# Reading the surface of SecB with a minibinder

A phenylalanine on one of the target's helices marks this binding site, which stretches across to the edge of a β-sheet. The target is the protein-export protein SecB from Alphaproteobacteria, and the binder has 85 residues.

Target: MSEETTQPEVRQVSQYIKDLSFENPKGTAGLNMASKKRPDIDIGVQVQGNKLEDDHYESVIHLNVTAKVDGEVMFLVELAYGSVWIFKDVPQDQLSPLVLIHAPSMAFPFARRIIADVTRDGSFPPLMMDPIDFAALYRRNQDNQASGETETPESIN

Starting binder: QLNLGDPDREIDEPGRVRVRKDQPPSNAAALFAVIRRHLRYVLRILVDPDVDVTALEPPRPYVPPDGGDPDYVYYEQRMRITFRQ

Modelled complex:
Amino acid sequence: MSEETTQPEVRQVSQYIKDLSFENPKGTAGLNMASKKRPDIDIGVQVQGNKLEDDHYESVIHLNVTAKVDGEVMFLVELAYGSVWIFKDVPQDQLSPLVLIHAPSMAFPFARRIIADVTRDGSFPPLMMDPIDFAALYRRNQDNQASGETETPESIN
Amino acid sequence: QLNLGDPDREIDEPGRVRVRKDQPPSNAAALFAVIRRHLRYVLRILVDPDVDVTALEPPRPYVPPDGGDPDYVYYEQRMRITFRQ
């Protein structure tokens, strides 16, 4: 026997792009404006966890990147980046942190690479995102849910 | 949806690629080139360093089930994943 007790299994199965969009609303004019003045970058980050069959879980990083010059949008990128994991024989109180902290932390370098590639292919300098503290994001969401616990999810999709 | 065990697999990209109607349709091809490049990169790390990902056809427009955003055209592309030697 290779182990004395049942060990937790934490393993990434796959990664994939769920949704990707890029806009350049100004076209050539936006490229000119961005070459003359560095855009202000706003990045929205959300993480979604989904339970699949058996011990499989999906973690989805949602990134919304907006670049503006003088209040006008130069480009917008939307990315939903999924990863599927096996979490087996894991204490129940660790499932949320694994899906919402560990999984996105491991997948983020790949999502960051996509943002850089899309912006470069859109003729902008490649945007290299700074690291994201997913533990801090999780704690903020946990604090919000503690004060508003039992909220019904929206019916939209 | 990928089956990593199949030697040759034709797939539809499950994510949504969308381009505003006032933008060139070629933007869809550029986005799928990013998707294929990324998929190739990930599969070479996780499965087999000799994996290739190729487009079977140009991106084609489709109507998403929820109707999507009327200012956008949504695209899909069929691609092949090949596991070599």

That phenylalanine is SecB's F110. The binder lays its first helix over it and pairs its first strand with the target's sheet. Every structure and binding effect here comes from computation, with none measured at the bench. Each step makes replacements in the binder and is compared with the reference, the best design so far.

## The strand and helix between target D19 and F110

Problem: What does I35V do in the binder's first helix?

Solution: The modelled interaction is about the same, so the reference stays. Isoleucine touches target I17 and L20, while the shorter valine reaches only I17. Binder I45 also slips off target F110, yet neither loss carries a clear cost.

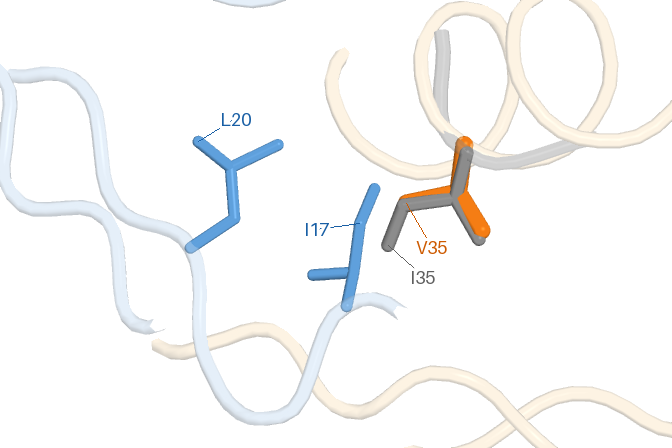
I35V beside target I17 and L20, with the old side chain gray, the new one orange and target residues blue. In every panel, a dashed line is a polar contact in that particular model; some don't hold up in repeat predictions, and the text doesn't count them.

Problem: How do P14A in a loop, R18N in the first strand and H38Y in the helix fare together?

Solution: They are predicted to weaken binding and are dropped. Binder P14 has no steady contact, but R18 forms salt bridges with target D19 and E78, which neutral asparagine cannot do. Binder H38 nestles among target I17, Y81, F110 and I114 and hydrogen-bonds to Y81. The variant has no reliable pose, and no single replacement can be blamed.

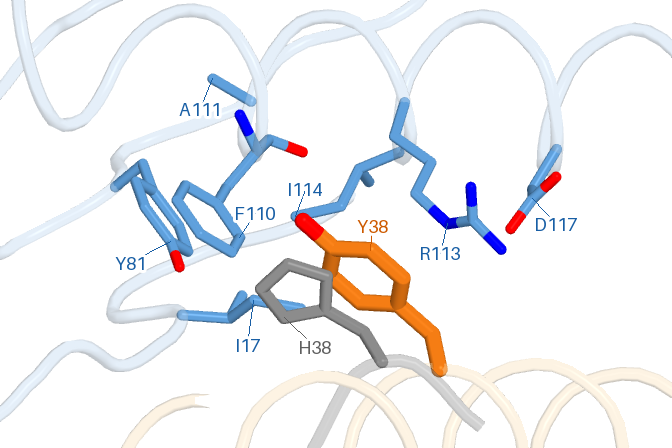
H38Y among target I17, Y81, F110, I114 and their neighbours.

Problem: What follows from I45V, late in the helix?

Solution: Predicted binding holds level, and the reference is unchanged. Isoleucine rests on target F110, whereas valine makes no lasting contact. Binder Y41 and V42 also cover that ring in the reference, which may make this contact dispensable.

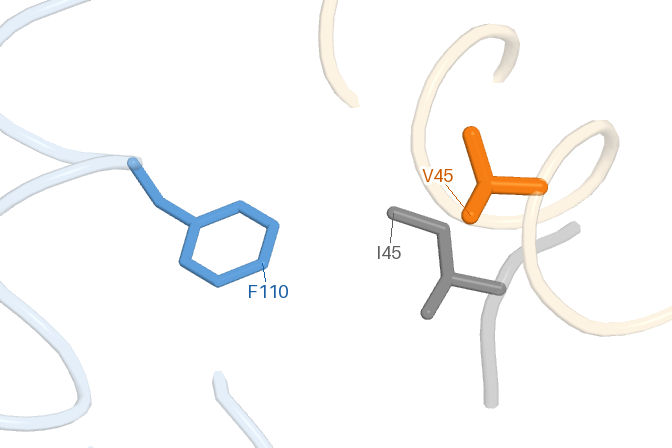
I45V next to target F110.

Problem: What about V42P, one turn earlier?

Solution: It is predicted to destabilize the complex and is set aside. Valine lies against target F110, but the proline variant cannot be placed with confidence. Proline lacks a backbone amide hydrogen and probably distorts the helix.

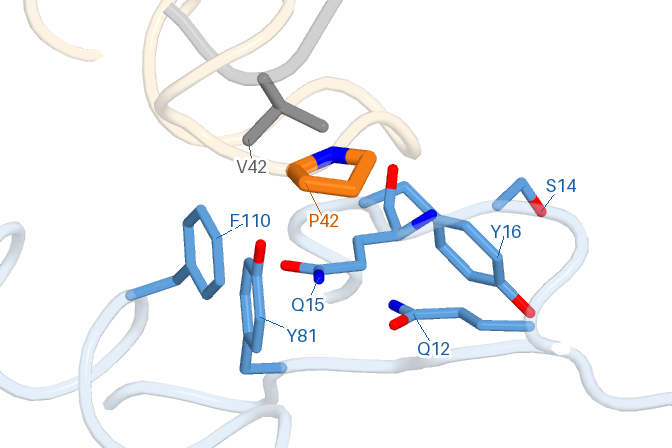
V42P near target Q15, Y81 and F110.

## Target D121 and the surrounding binder

Problem: How does A30I, early in the helix, affect the complex?

Solution: The modelled interface improves, making this the new reference. Alanine has no steady contact, while isoleucine leans on target D121. The extra nonpolar bulk probably fills a gap, even though its partner is acidic.

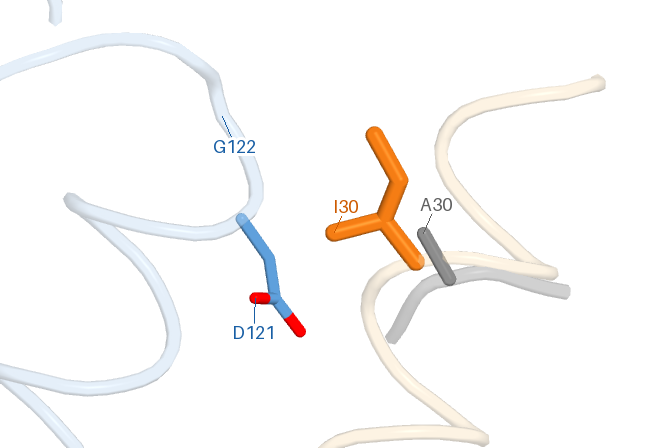
A30I beside target D121 and G122.

Problem: What happens with I30K at the same position?

Solution: The modelled interaction gets weaker, so I30 stays. Opposite charges might suggest a salt bridge, but lysine only grazes target D121. Close packing appears to matter more here than charge.

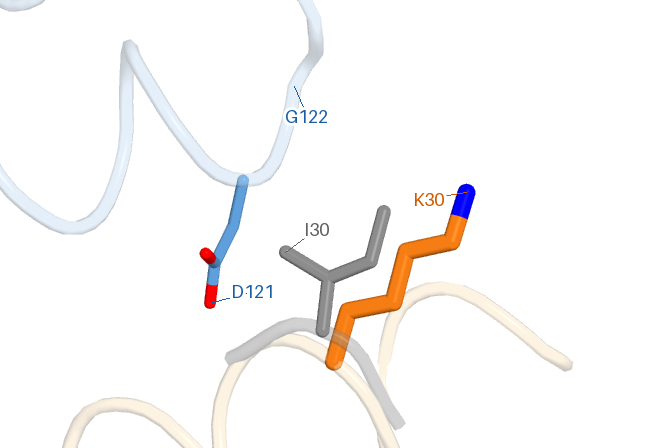
I30K beside target D121 and G122.

Problem: What is the effect of L4F in the binder's opening loop?

Solution: The score hardly moves, and L4 remains. Neither side chain contacts the target consistently. Elsewhere, binder R20 gains a salt bridge with target E23 and binder R18 loses its packing on target S21, with no clear net effect.

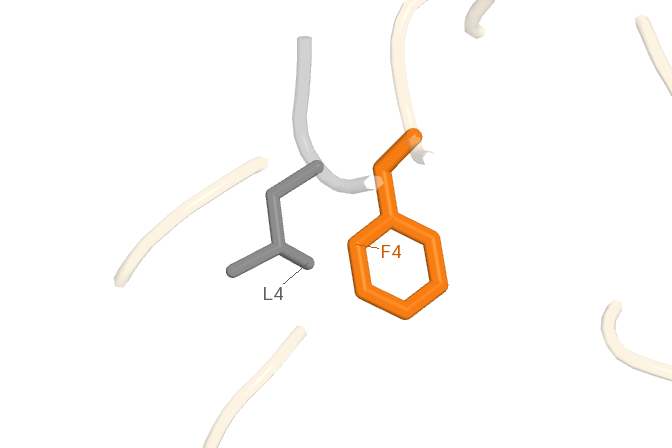
L4F, with no target residue close enough to draw.

Problem: How does H38F fare in the middle of the helix?

Solution: It is predicted to weaken binding greatly, and histidine is retained. No dependable pose emerges. Phenylalanine might seem suited to target I17, F110 and I114, but it is larger and cannot hydrogen-bond to target Y81. The site probably needs a compact ring with a well-placed polar atom, which tyrosine would not supply either.

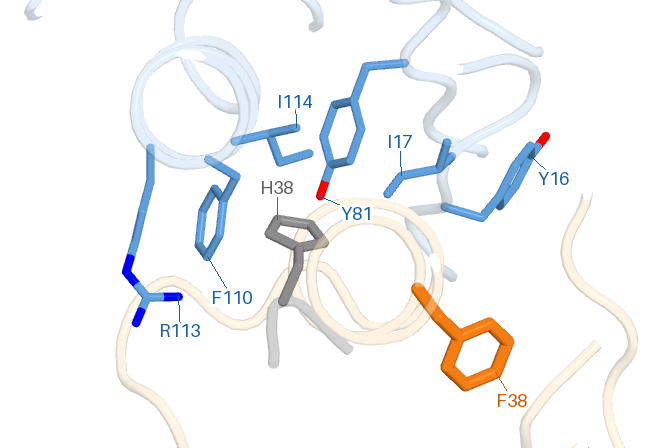
H38F among target I17, Y81, F110 and I114.

Problem: What does I35V do now that the binder carries I30?

Solution: The modelled interaction gets stronger, and V35 joins the reference. As before, valine keeps target I17 and gives up L20. The contacts do not explain why this replacement, neutral earlier, now helps.

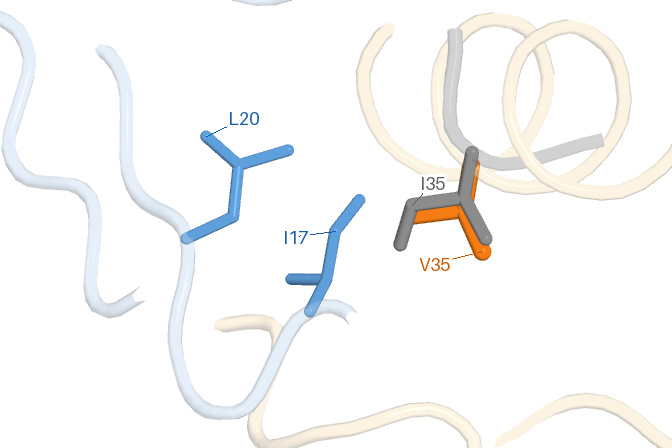
I35V beside target I17 and L20.

Problem: What comes of L39Y, one turn further along?

Solution: The design is far inferior by the score and is discarded. Leucine has no steady target contact, and the tyrosine variant yields no trustworthy pose, so contacts offer no explanation.

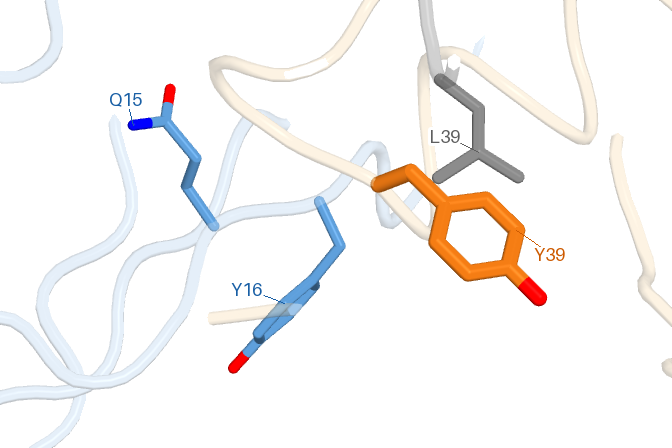
L39Y near target Q15 and Y16.

Problem: How does the complex respond to I30V?

Solution: The modelled interface deteriorates sharply, so isoleucine stays. Valine, one carbon shorter, scarcely reaches target D121. Together with alanine and lysine, this suggests that the position needs both reach and nonpolar bulk.

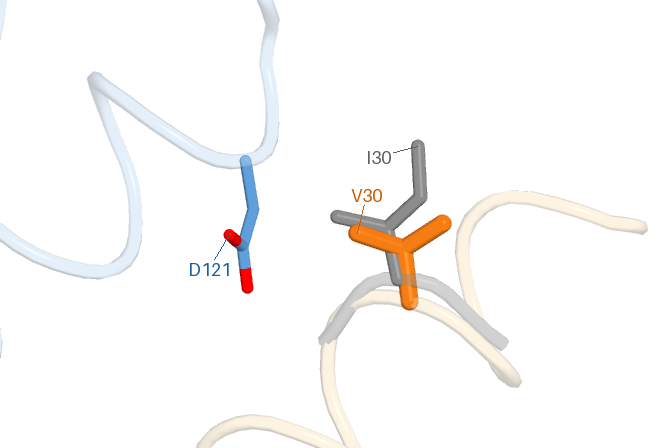
I30V beside target D121.

## The target's sheet edge, from Y16 to E23

Problem: What does N27I do near the start of the helix?

Solution: It is predicted to strengthen binding greatly and enters the reference. Asparagine merely brushes target F22, while isoleucine packs against the ring, plausibly burying more hydrophobic surface. The gain comes despite binder Y72 losing its hydrogen bond to target E23.

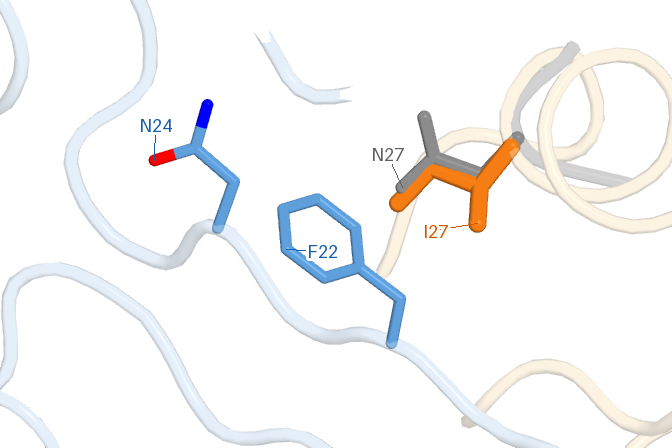
N27I beside target F22 and N24.

Problem: What about P25A, where the helix begins?

Solution: The variant is inferior by the score, and proline remains. Neither residue has a steady target contact, and binder Y72 actually regains its hydrogen bond to target E23. The contacts leave the decline unexplained.

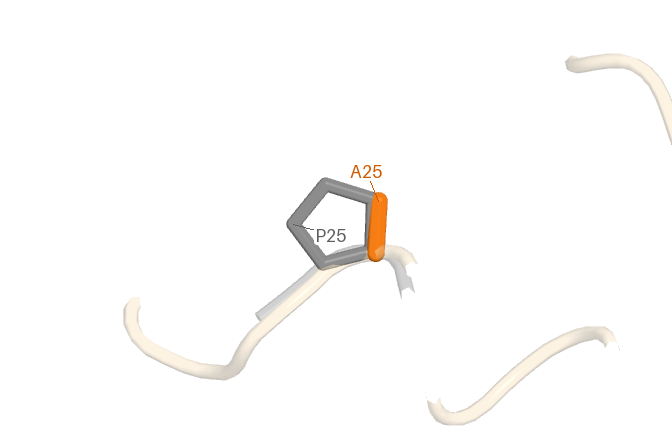
P25A, with no target residue close enough to draw.

Problem: How do L39Y and I45R in the helix combine with D48N in the following loop?

Solution: Together they are predicted to stabilize the complex, and all three are carried forward. Where leucine made no steady contact, Y39 packs on target Y16 and hydrogen-bonds to the backbone of target I17. Binder R45 rests on target F110 as isoleucine did, and position 48 stays out of contact. The bond from binder Y72 to target E23 returns.

The tyrosine's contacts look useful, but no single replacement can take the credit. L39Y alone fared much worse on an earlier reference, so its value seems to depend on context.

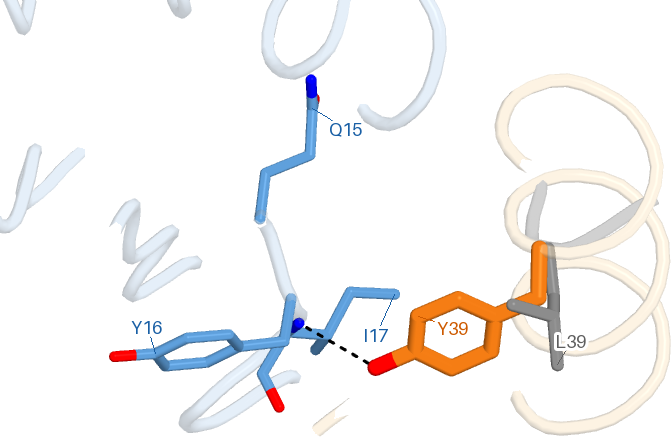
L39Y beside target Q15, Y16 and I17.

Problem: What does P25A do on this reference?

Solution: Predicted binding is essentially unchanged, and P25 stays. Again neither residue engages the target. With one decline and one neutral result, alanine shows no advantage here.

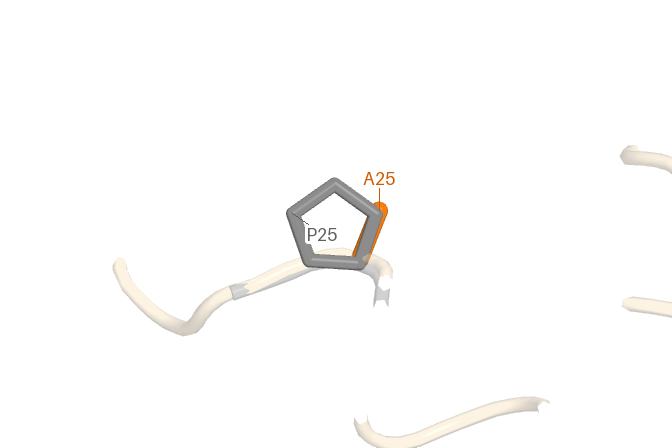
P25A, with no target residue near enough to show.

Problem: What is the effect of Y72N in the binder's third strand?

Solution: The modelled interaction is about as strong as before, and the reference stands. Tyrosine hydrogen-bonds to target E23, while asparagine makes no steady contact. That bond appears to contribute little, consistent with the N27I step.

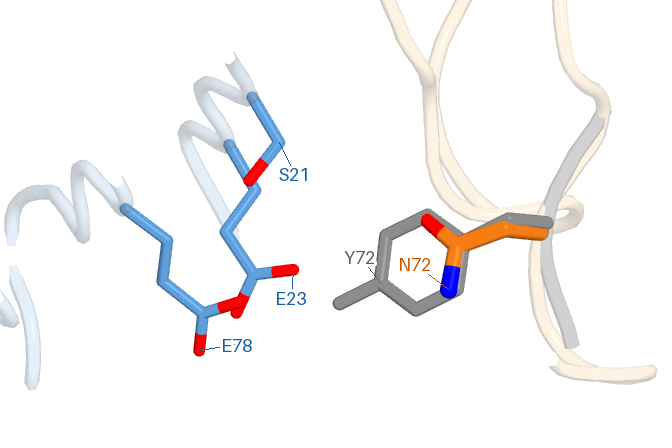
Y72N near target S21, E23 and E78.

## What the SecB surface asks for

The best design carries N27I, A30I, I35V, L39Y, I45R and D48N. It is far superior to the start by the score, and its interface is modelled with confidence.

Final binder: QLNLGDPDREIDEPGRVRVRKDQPPSIAAILFAVVRRHYRYVLRRLVNPDVDVTALEPPRPYVPPDGGDPDYVYYEQRMRITFRQ

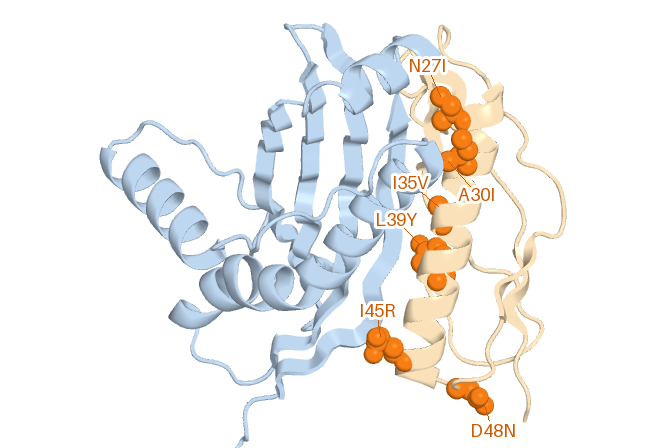
The final complex, with the target pale blue, the binder pale orange and the replaced side chains as orange spheres.

The predictions favor a helix with a largely nonpolar face. Isoleucine suits binder position 27, against target F22, and position 30, against target D121. Binder L31, V34 and V35 continue that face over target L20, V118 and I17. At its centre, binder H38 combines packing with a hydrogen bond to target Y81. Binder Y41 and V42 cover target F110, while position 45 is more forgiving. Tyrosine at binder position 39 reaches target Y16, but is favored only in the combination that includes R45 and N48.

Around this core, the model retains backbone pairing with target L20 and salt bridges from binder arginines: R18 to target D19 and E78, R20 to target E23, and R37 to target D117 and D121. None of these arginines is tested alone.

The predictions argue against a larger aromatic ring at binder position 38, proline at 42, and lysine or a smaller side chain at 30. They favor keeping the helix intact and matching each side chain's size to the target surface beneath it.